# Designing a minibinder for a STAS domain protein

The target, a STAS domain-containing protein from a Vulcanimicrobiota bacterium: MKTKTTKVQIFASDLLDIERDEARIDAIVDRHTERVVVDIAELSILDVGRMRSLVALLRRSRAHGIEFSVRTSHDEVRRQLALTGLDRILEIDGDSAA

The starting binder, 83 residues long: MKRPEDFTVDEWIELFVEWYKKNKGPPLSPEVVEKLKEARRAIFSGDDLDELDELNDEEMDAFYDFLGFMLQIDRALRRLADQ

Predicted starting complex, target first:
Amino acid sequence: MKTKTTKVQIFASDLLDIERDEARIDAIVDRHTERVVVDIAELSILDVGRMRSLVALLRRSRAHGIEFSVRTSHDEVRRQLALTGLDRILEIDGDSAA
Amino acid sequence: MKRPEDFTVDEWIELFVEWYKKNKGPPLSPEVVEKLKEARRAIFSGDDLDELDELNDEEMDAFYDFLGFMLQIDRALRRLADQ
Repeated sequence: MKTKTTKVQIFASDLLDIERDEARIDAIVDRHTERVVVDIAELSILDVGRMRSLVALLRRSRAHGIEFSVRTSHDEVRRQLALTGLDRILEIDGDSAA
Repeated sequence: MKRPEDFTVDEWIELFVEWYKKNKGPPLSPEVVEKLKEARRAIFSGDDLDELDELNDEEMDAFYDFLGFMLQIDRALRRLADQ
């Protein structure tokens, strides 16, 4: 029997081209999704387009009560999130549960 | 030298509105500007995020432009500080 938990993990390349693409957002954040994790650990800098996509995904996830987190590794990306205030409303994963 | 993190909500919005008027036009309506202020205050205060969640398409487009503006200014200020 398969697990009931649906986690969608997407990466930096998945954030391009989706900020106004409702079909793509719906594919990521559908009614069976329980958690979305956006892994951008590879990025040393977060461009405007990807930041817009993060906000779009966050808003959609909040509308459906879906858990949403972002994984980062580079200090500059965290600083950009702090500058815009997004670090206050995004769960930033630095650690995995043991 | 003033750092990006020392700017208040009102200071950021005032800079953005002036930049938008000069570079993007037509000027943002006062109603859109108030919505941006409300959303940004909600983000930083930790209050209810309804102000962000309920932005319409026009307001969201302006919010996206505002995010880009902040990143642009930050890069410019950091480059000057490194000289």

The site is largely helical. The target presents hydrophobic side chains, including M51, V55, L83 and I89, among arginines such as R52, R59, R62 and R79. The binder meets them mainly with helices 2, 3 and 4.

Every structure and outcome here is computed from a model of the interface, and none is measured. Each candidate is compared with the parent sequence, the best design up to that point.

## 1. P4S, L71N

Before we order P4S with L71N, do they hurt binding?

Prediction: No, they help. In helix 4, binder L71 touches target V48, M51, Q80 and T84, whereas N71 keeps only Q80, a suitable polar partner. Loop position 4 remains peripheral. Elsewhere, binder I43 gains target L86 and binder L49 gains target L58 and R59, so the binder may settle differently, although some hydrogen bonds disappear. Both mutations carry forward, with the credit unresolved.

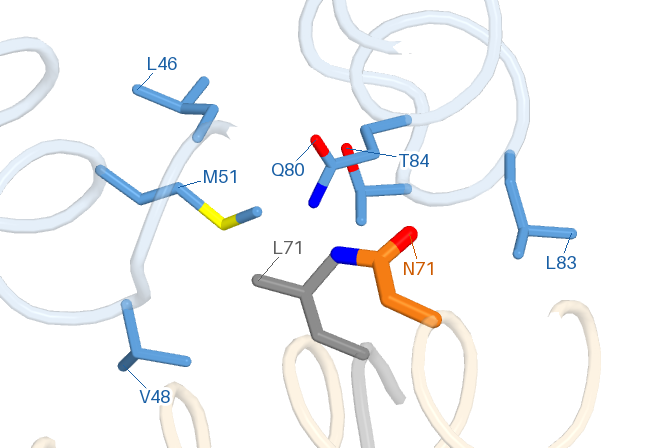
L71N near target V48, M51, Q80 and T84, with the old side chain gray, the new one orange and target residues blue. Each close-up shows one of several predicted models, with close polar atoms joined by dashes; the description keeps to bonds found in a majority of the models.

## 2. I43T, G46P, L49R, R78W

Do I43T, G46P, L49R and R78W together enhance affinity, reduce it or leave it alone?

Prediction: They greatly reduce it. Binder T43, in helix 2, loses isoleucine's contacts with target G85, L86 and I89. R49, in helix 3, gives up leucine's packing and merely grazes target R62, a like charge. W78 cannot keep the salt bridge to target E76, and loop residue P46 has no stable contact. Any of these could contribute.

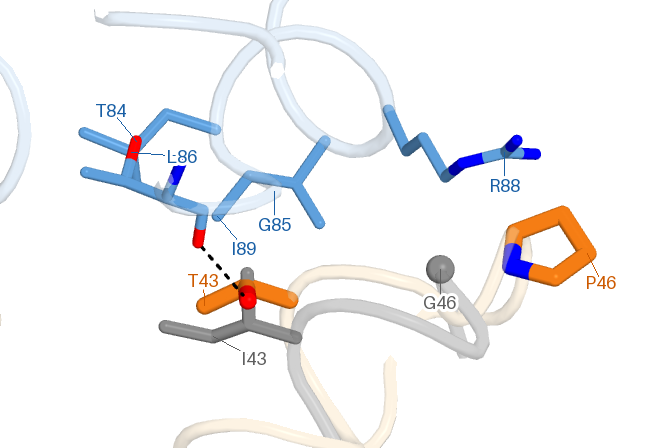
I43T and G46P beside target G85, L86, R88 and I89.

## 3. M60W, D74I

Would you expect M60W with D74I to improve or spoil binding?

Prediction: They spoil it badly. Both sit in helix 4. Binder W60 reaches target M51, R52 and V55, far more than methionine does. But I74 cannot form the salt bridge to target R79, and the bridges from binder E5 and R78 also vanish. The added packing apparently cannot offset these losses.

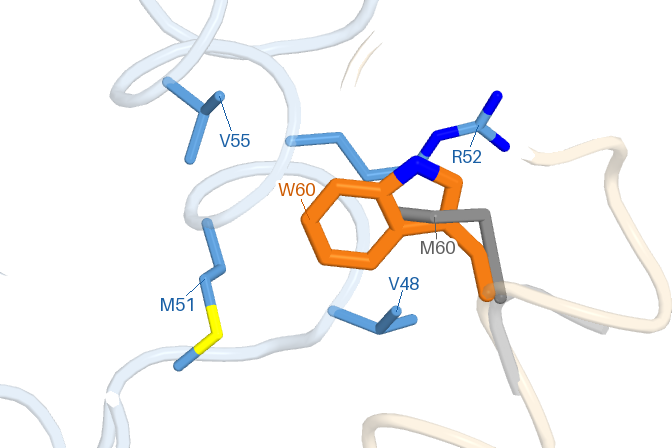
M60W near target M51, R52 and V55, with the old binder overlaid on the new pose.

## 4. W12V

What is your verdict on W12V: tighter, looser or the same?

Prediction: Much looser. Binder W12, in helix 1, only brushes target L83, so direct contact explains little. With valine there, binder M70 also loses L83. The tryptophan may support the binder's own fold, holding helix 4 in place.

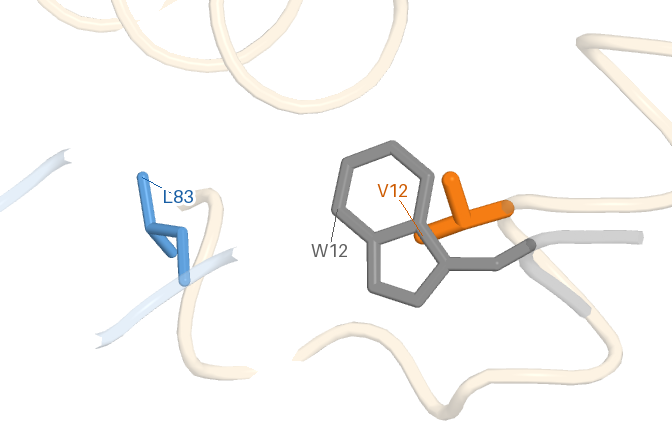
W12V beside target L83.

## 5. L49N, M60F, Y64A, D74E

Would ordering L49N, M60F, Y64A and D74E cost us binding?

Prediction: Yes, binding suffers. Binder N49 hydrogen-bonds to target R62 through backbone but stops packing against L58 and R59, and the small A64 loses target V55. F60 picks up target V55, A56 and R59, while E74 preserves the bridge to target R79. Lost hydrophobic bulk at 49 and 64 is a plausible cause.

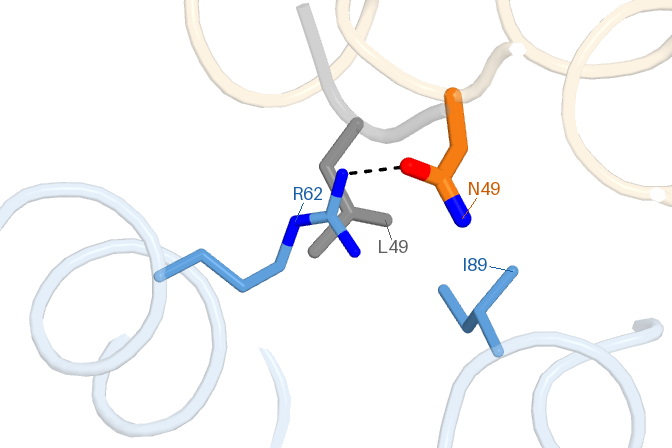
L49N near target R62 and I89, with the old binder overlaid on the new pose.

## 6. M60K, L67V, G68A, D74E

How would you categorise M60K, L67V, G68A and D74E, all in helix 4?

Prediction: Strongly affinity-reducing. Binder K60 brings a positive charge close to target R59, which probably repels it. V67 adds target M51, A68 still only skims target V48, and E74 keeps aspartate's partners. Elsewhere, binder Y64 slips off target V55 and binder E5 loses target R79.

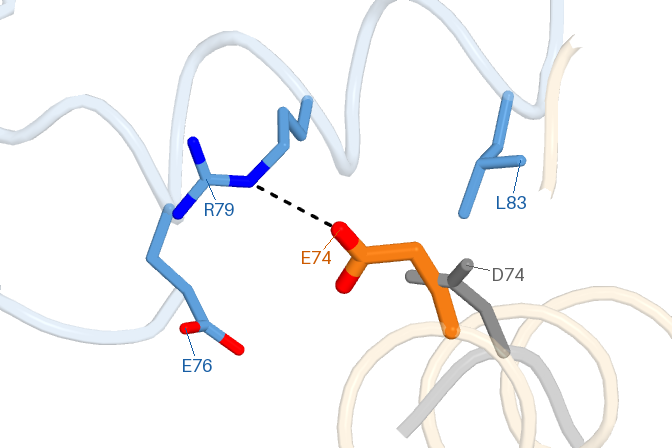
D74E among target E76, R79 and L83.

## 7. G46I

Can you tell me whether G46I improves or spoils binding?

Prediction: It spoils it. Binder G46 lightly touches target R88 and I89, and isoleucine makes no lasting contact in its place. Binder L52 also loses target R59. This loop may need a backbone shape that glycine adopts easily, which would fit the earlier proline candidate too.

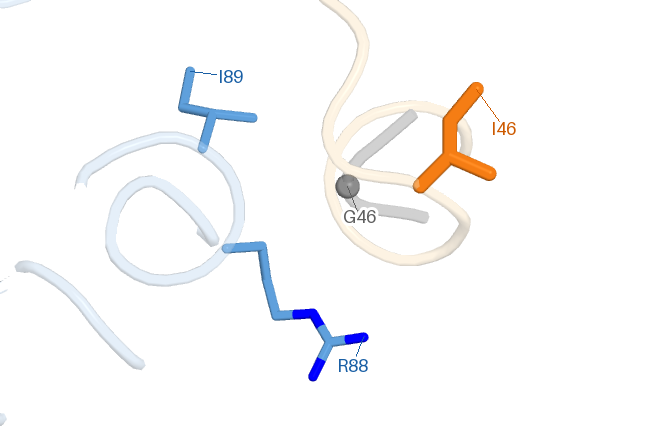
G46I near target R88 and I89.

## 8. Y64F

Does Y64F make binding tighter, looser or no different?

Prediction: Tighter. Without its hydroxyl, the binder's helix 4 ring keeps target R52 and V55 and adds M51. Binder L67 also gains target M51, and binder M60 now rests on target R52. This greasy patch seems to prefer a nonpolar ring. F64 joins the parent sequence.

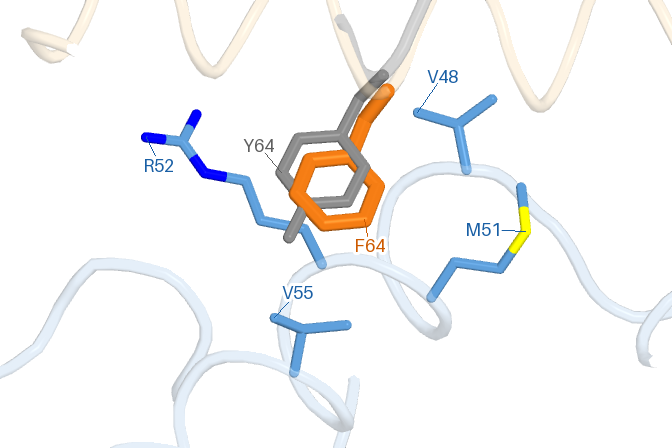
Y64F against target M51, R52 and V55.

## 9. S4E, F64I, N71D, D74Y

Suppose we order S4E, F64I, N71D and D74Y: is binding harmed?

Prediction: Yes, it weakens. Binder I64 lacks the ring's reach to target M51, and Y74 lies against target R79 without pairing with its charge. D71 gains a hydrogen bond to target Q80, while E4 has no settled contact. The losses at 64 and 74 are the likeliest explanation.

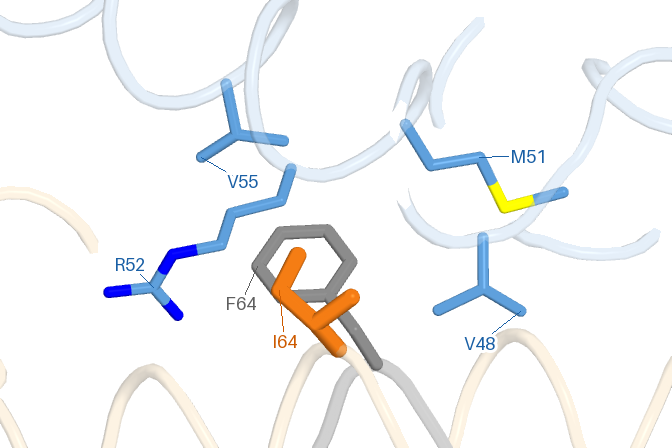
F64I beside target M51, R52 and V55.

## 10. L49I, D53N, M60Y, I73L

Are L49I, D53N, M60Y and I73L collectively affinity-enhancing, reducing or neutral?

Prediction: Affinity-enhancing. Binder Y60 keeps target R52 and adds both packing and a hydrogen bond with R59. In helix 3, N53 trades a salt bridge for a hydrogen bond to that same R59, and I49 retains target L58, R59 and R62 while releasing I89. L73 stays off the interface. Tyrosine's ring and hydroxyl plausibly suit the arginines, though no mutation is tested alone. All four enter the parent sequence.

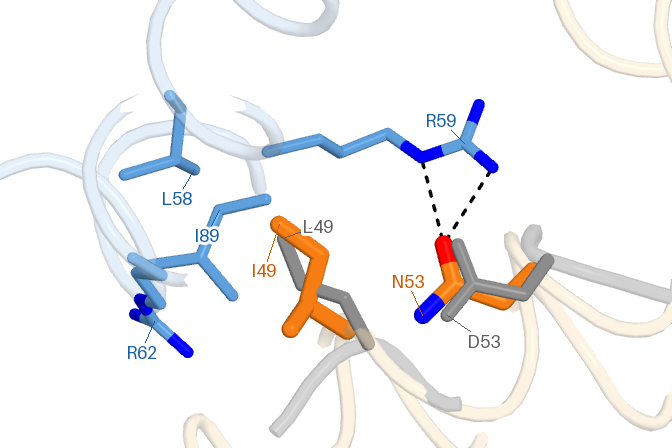
L49I and D53N near target L58, R59, R62 and I89.

## 11. I49Q, N53D, F64W, L67R

Do you think I49Q, N53D, F64W and L67R improve or spoil binding?

Prediction: They spoil it. Binder W64 extends to target V48 and L86, and D53 restores the salt bridge to target R59. However, Q49 exchanges target L58, R59 and R62 for I89, and binder Y60 loses its hydrogen bond. R67 bonds to the backbone of target T84 but leaves M51. Placing polar groups on hydrophobic surface may outweigh the gains.

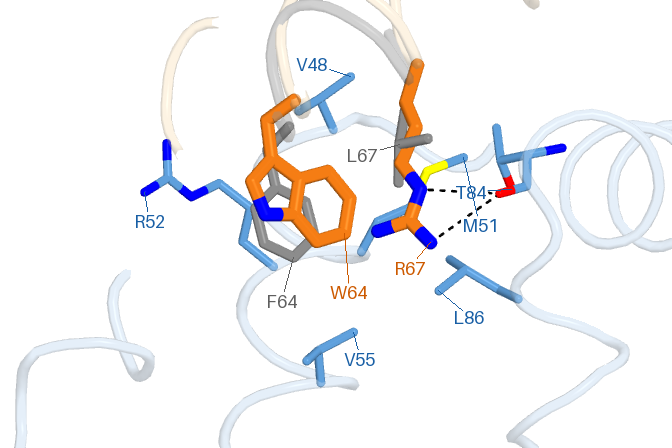
F64W and L67R near target V48, M51, T84 and L86.

## 12. I49T, L67I, D74E, R75E

Tighter, looser or the same with I49T, L67I, D74E and R75E?

Prediction: Far looser. Binder T49 hardly reaches target R62, and I67 keeps target T84 but loses M51 and L86, suggesting that shape matters alongside hydrophobicity. E74 loses the bridge to target R79. Reversing the charge at 75, in helix 4, removes contact with target I45 and E76.

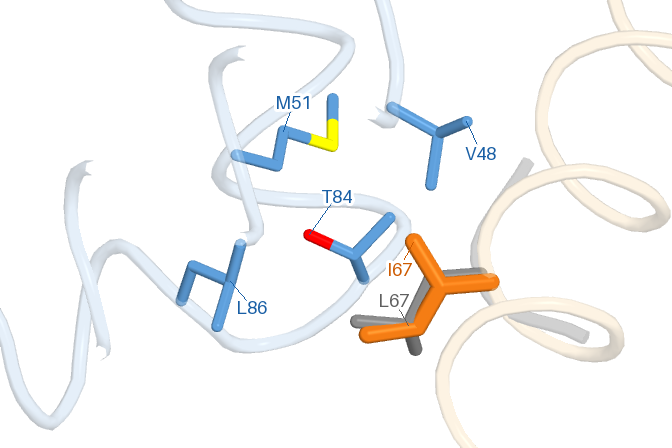
L67I beside target M51, T84 and L86.

## 13. F44V, D47G

If F44V and D47G go on the order sheet, does binding suffer?

Prediction: No, it is essentially unchanged. In helix 2, binder V44 gives up phenylalanine's packing on target T84 and G85 and the backbone hydrogen bond to R88. Loop residue G47 makes only glancing contacts. Binder R40 gains hydrogen bonds to the backbone of target L83 and T84, perhaps compensating. The parent sequence stays.

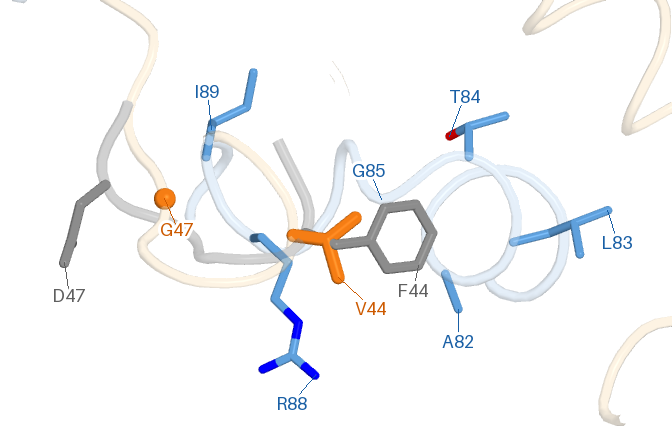
F44V and D47G near target T84, G85, R88 and I89.

## 14. I49V, L52R, L67Q, D74G

Which category fits I49V, L52R, L67Q and D74G: enhancing, reducing or neutral?

Prediction: Severely affinity-reducing. The binder's placement is too uncertain to read new contacts. Chemically, its 49 shrinks, its 67 turns polar, its 74 loses the acid, and its 52 becomes positive near target R59. Which matters most remains unknown.

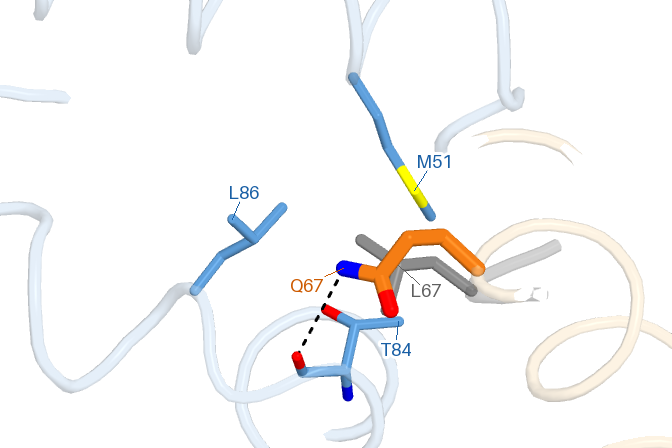
L67Q with target M51, T84 and L86.

## 15. E5H, Y60N, R75Q, R78N

Would you say E5H, Y60N, R75Q and R78N improve or spoil binding?

Prediction: They spoil it. Binder H5 loses the salt bridge to target R79, and Q75 and N78 lose theirs to target E76. N60 hydrogen-bonds to target E19 but abandons R52 and R59. Both charge pairing and aromatic packing may be missed.

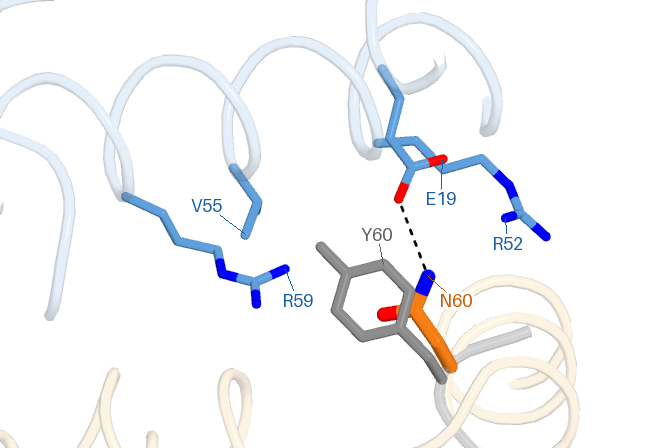
Y60N near target E19, R52 and R59.

## 16. R75Y

And your verdict on R75Y: tighter, looser or the same?

Prediction: About the same. Binder Y75 loses the packing on target I45 and the salt bridge to E76, which it now only grazes. That bridge seems dispensable, perhaps because binder R78 also pairs with target E76. The parent sequence keeps R75.

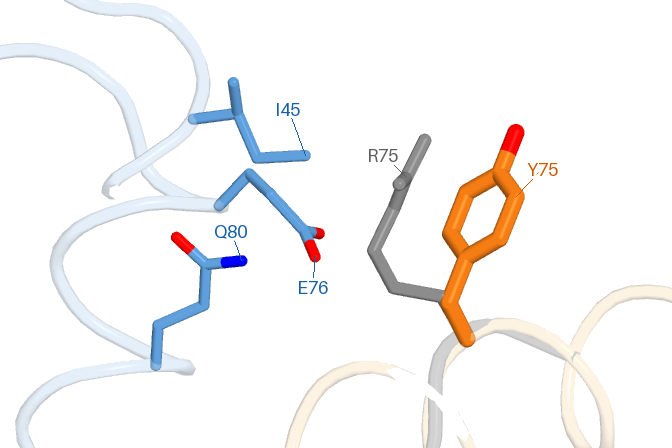
R75Y near target I45, E76 and Q80.

## 17. E5D, I49R, L52V, D74E

Before ordering E5D, I49R, L52V and D74E, should we expect weaker binding?

Prediction: Yes, much weaker. Binder D5 and E74 keep their charges, yet both lose their bridges to target R79, so side-chain length may matter. R49 loses target L58, R59 and R62, possibly through repulsion, and V52 gives up a faint contact.

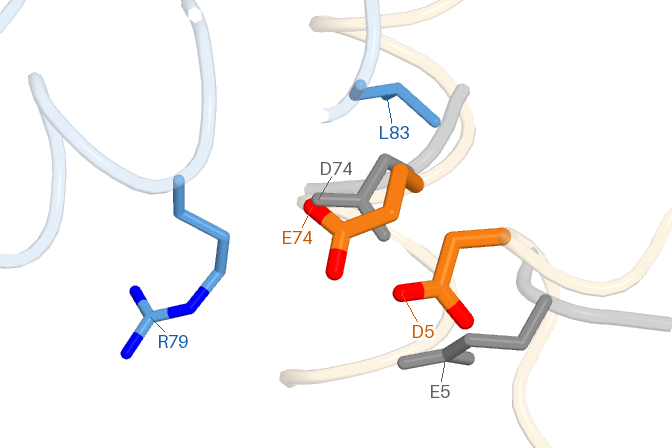
D74E and E5D near target R79 and L83.

## What this target wants

Candidate 10 is the best overall, carrying P4S, L49I, D53N, M60Y, Y64F, L71N and I73L. It is predicted to bind far better than the start, with a confidently modelled interface.

Its sequence: MKRSEDFTVDEWIELFVEWYKKNKGPPLSPEVVEKLKEARRAIFSGDDIDELNELNDEEYDAFFDFLGFMNQLDRALRRLADQ

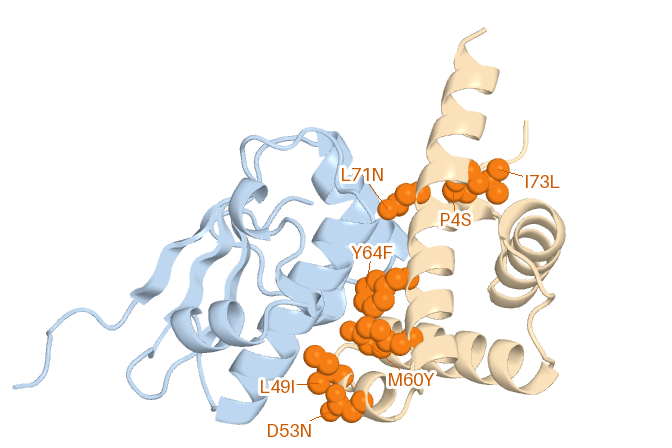
The whole final complex, with the target pale blue, the binder pale orange and side chains that differ from the start as orange spheres.

The predictions favor a hydrophobic center with polar partners around it. On the binder, that means phenylalanine at 64 and leucine at 67 over target M51, isoleucine or leucine at 49 against target L58, R59 and R62, and isoleucine at 43 against target G85 and I89. Binder Y60 and N53 offer hydrogen bonds to target R59, and binder N71 meets target Q80. Binder E5 and D74 pair with target R79, and binder R78 with target E76. Binder positions 44, 47 and 75 appear more tolerant.

The predictions argue against replacing binder W12 with valine or G46 with isoleucine, despite their slight contacts. They also disfavor small or polar residues at binder 49 and 67, positive charge facing the target's arginines, and replacing binder D74, even with glutamate. Those last warnings are less certain, because each comes from mutations made in combination.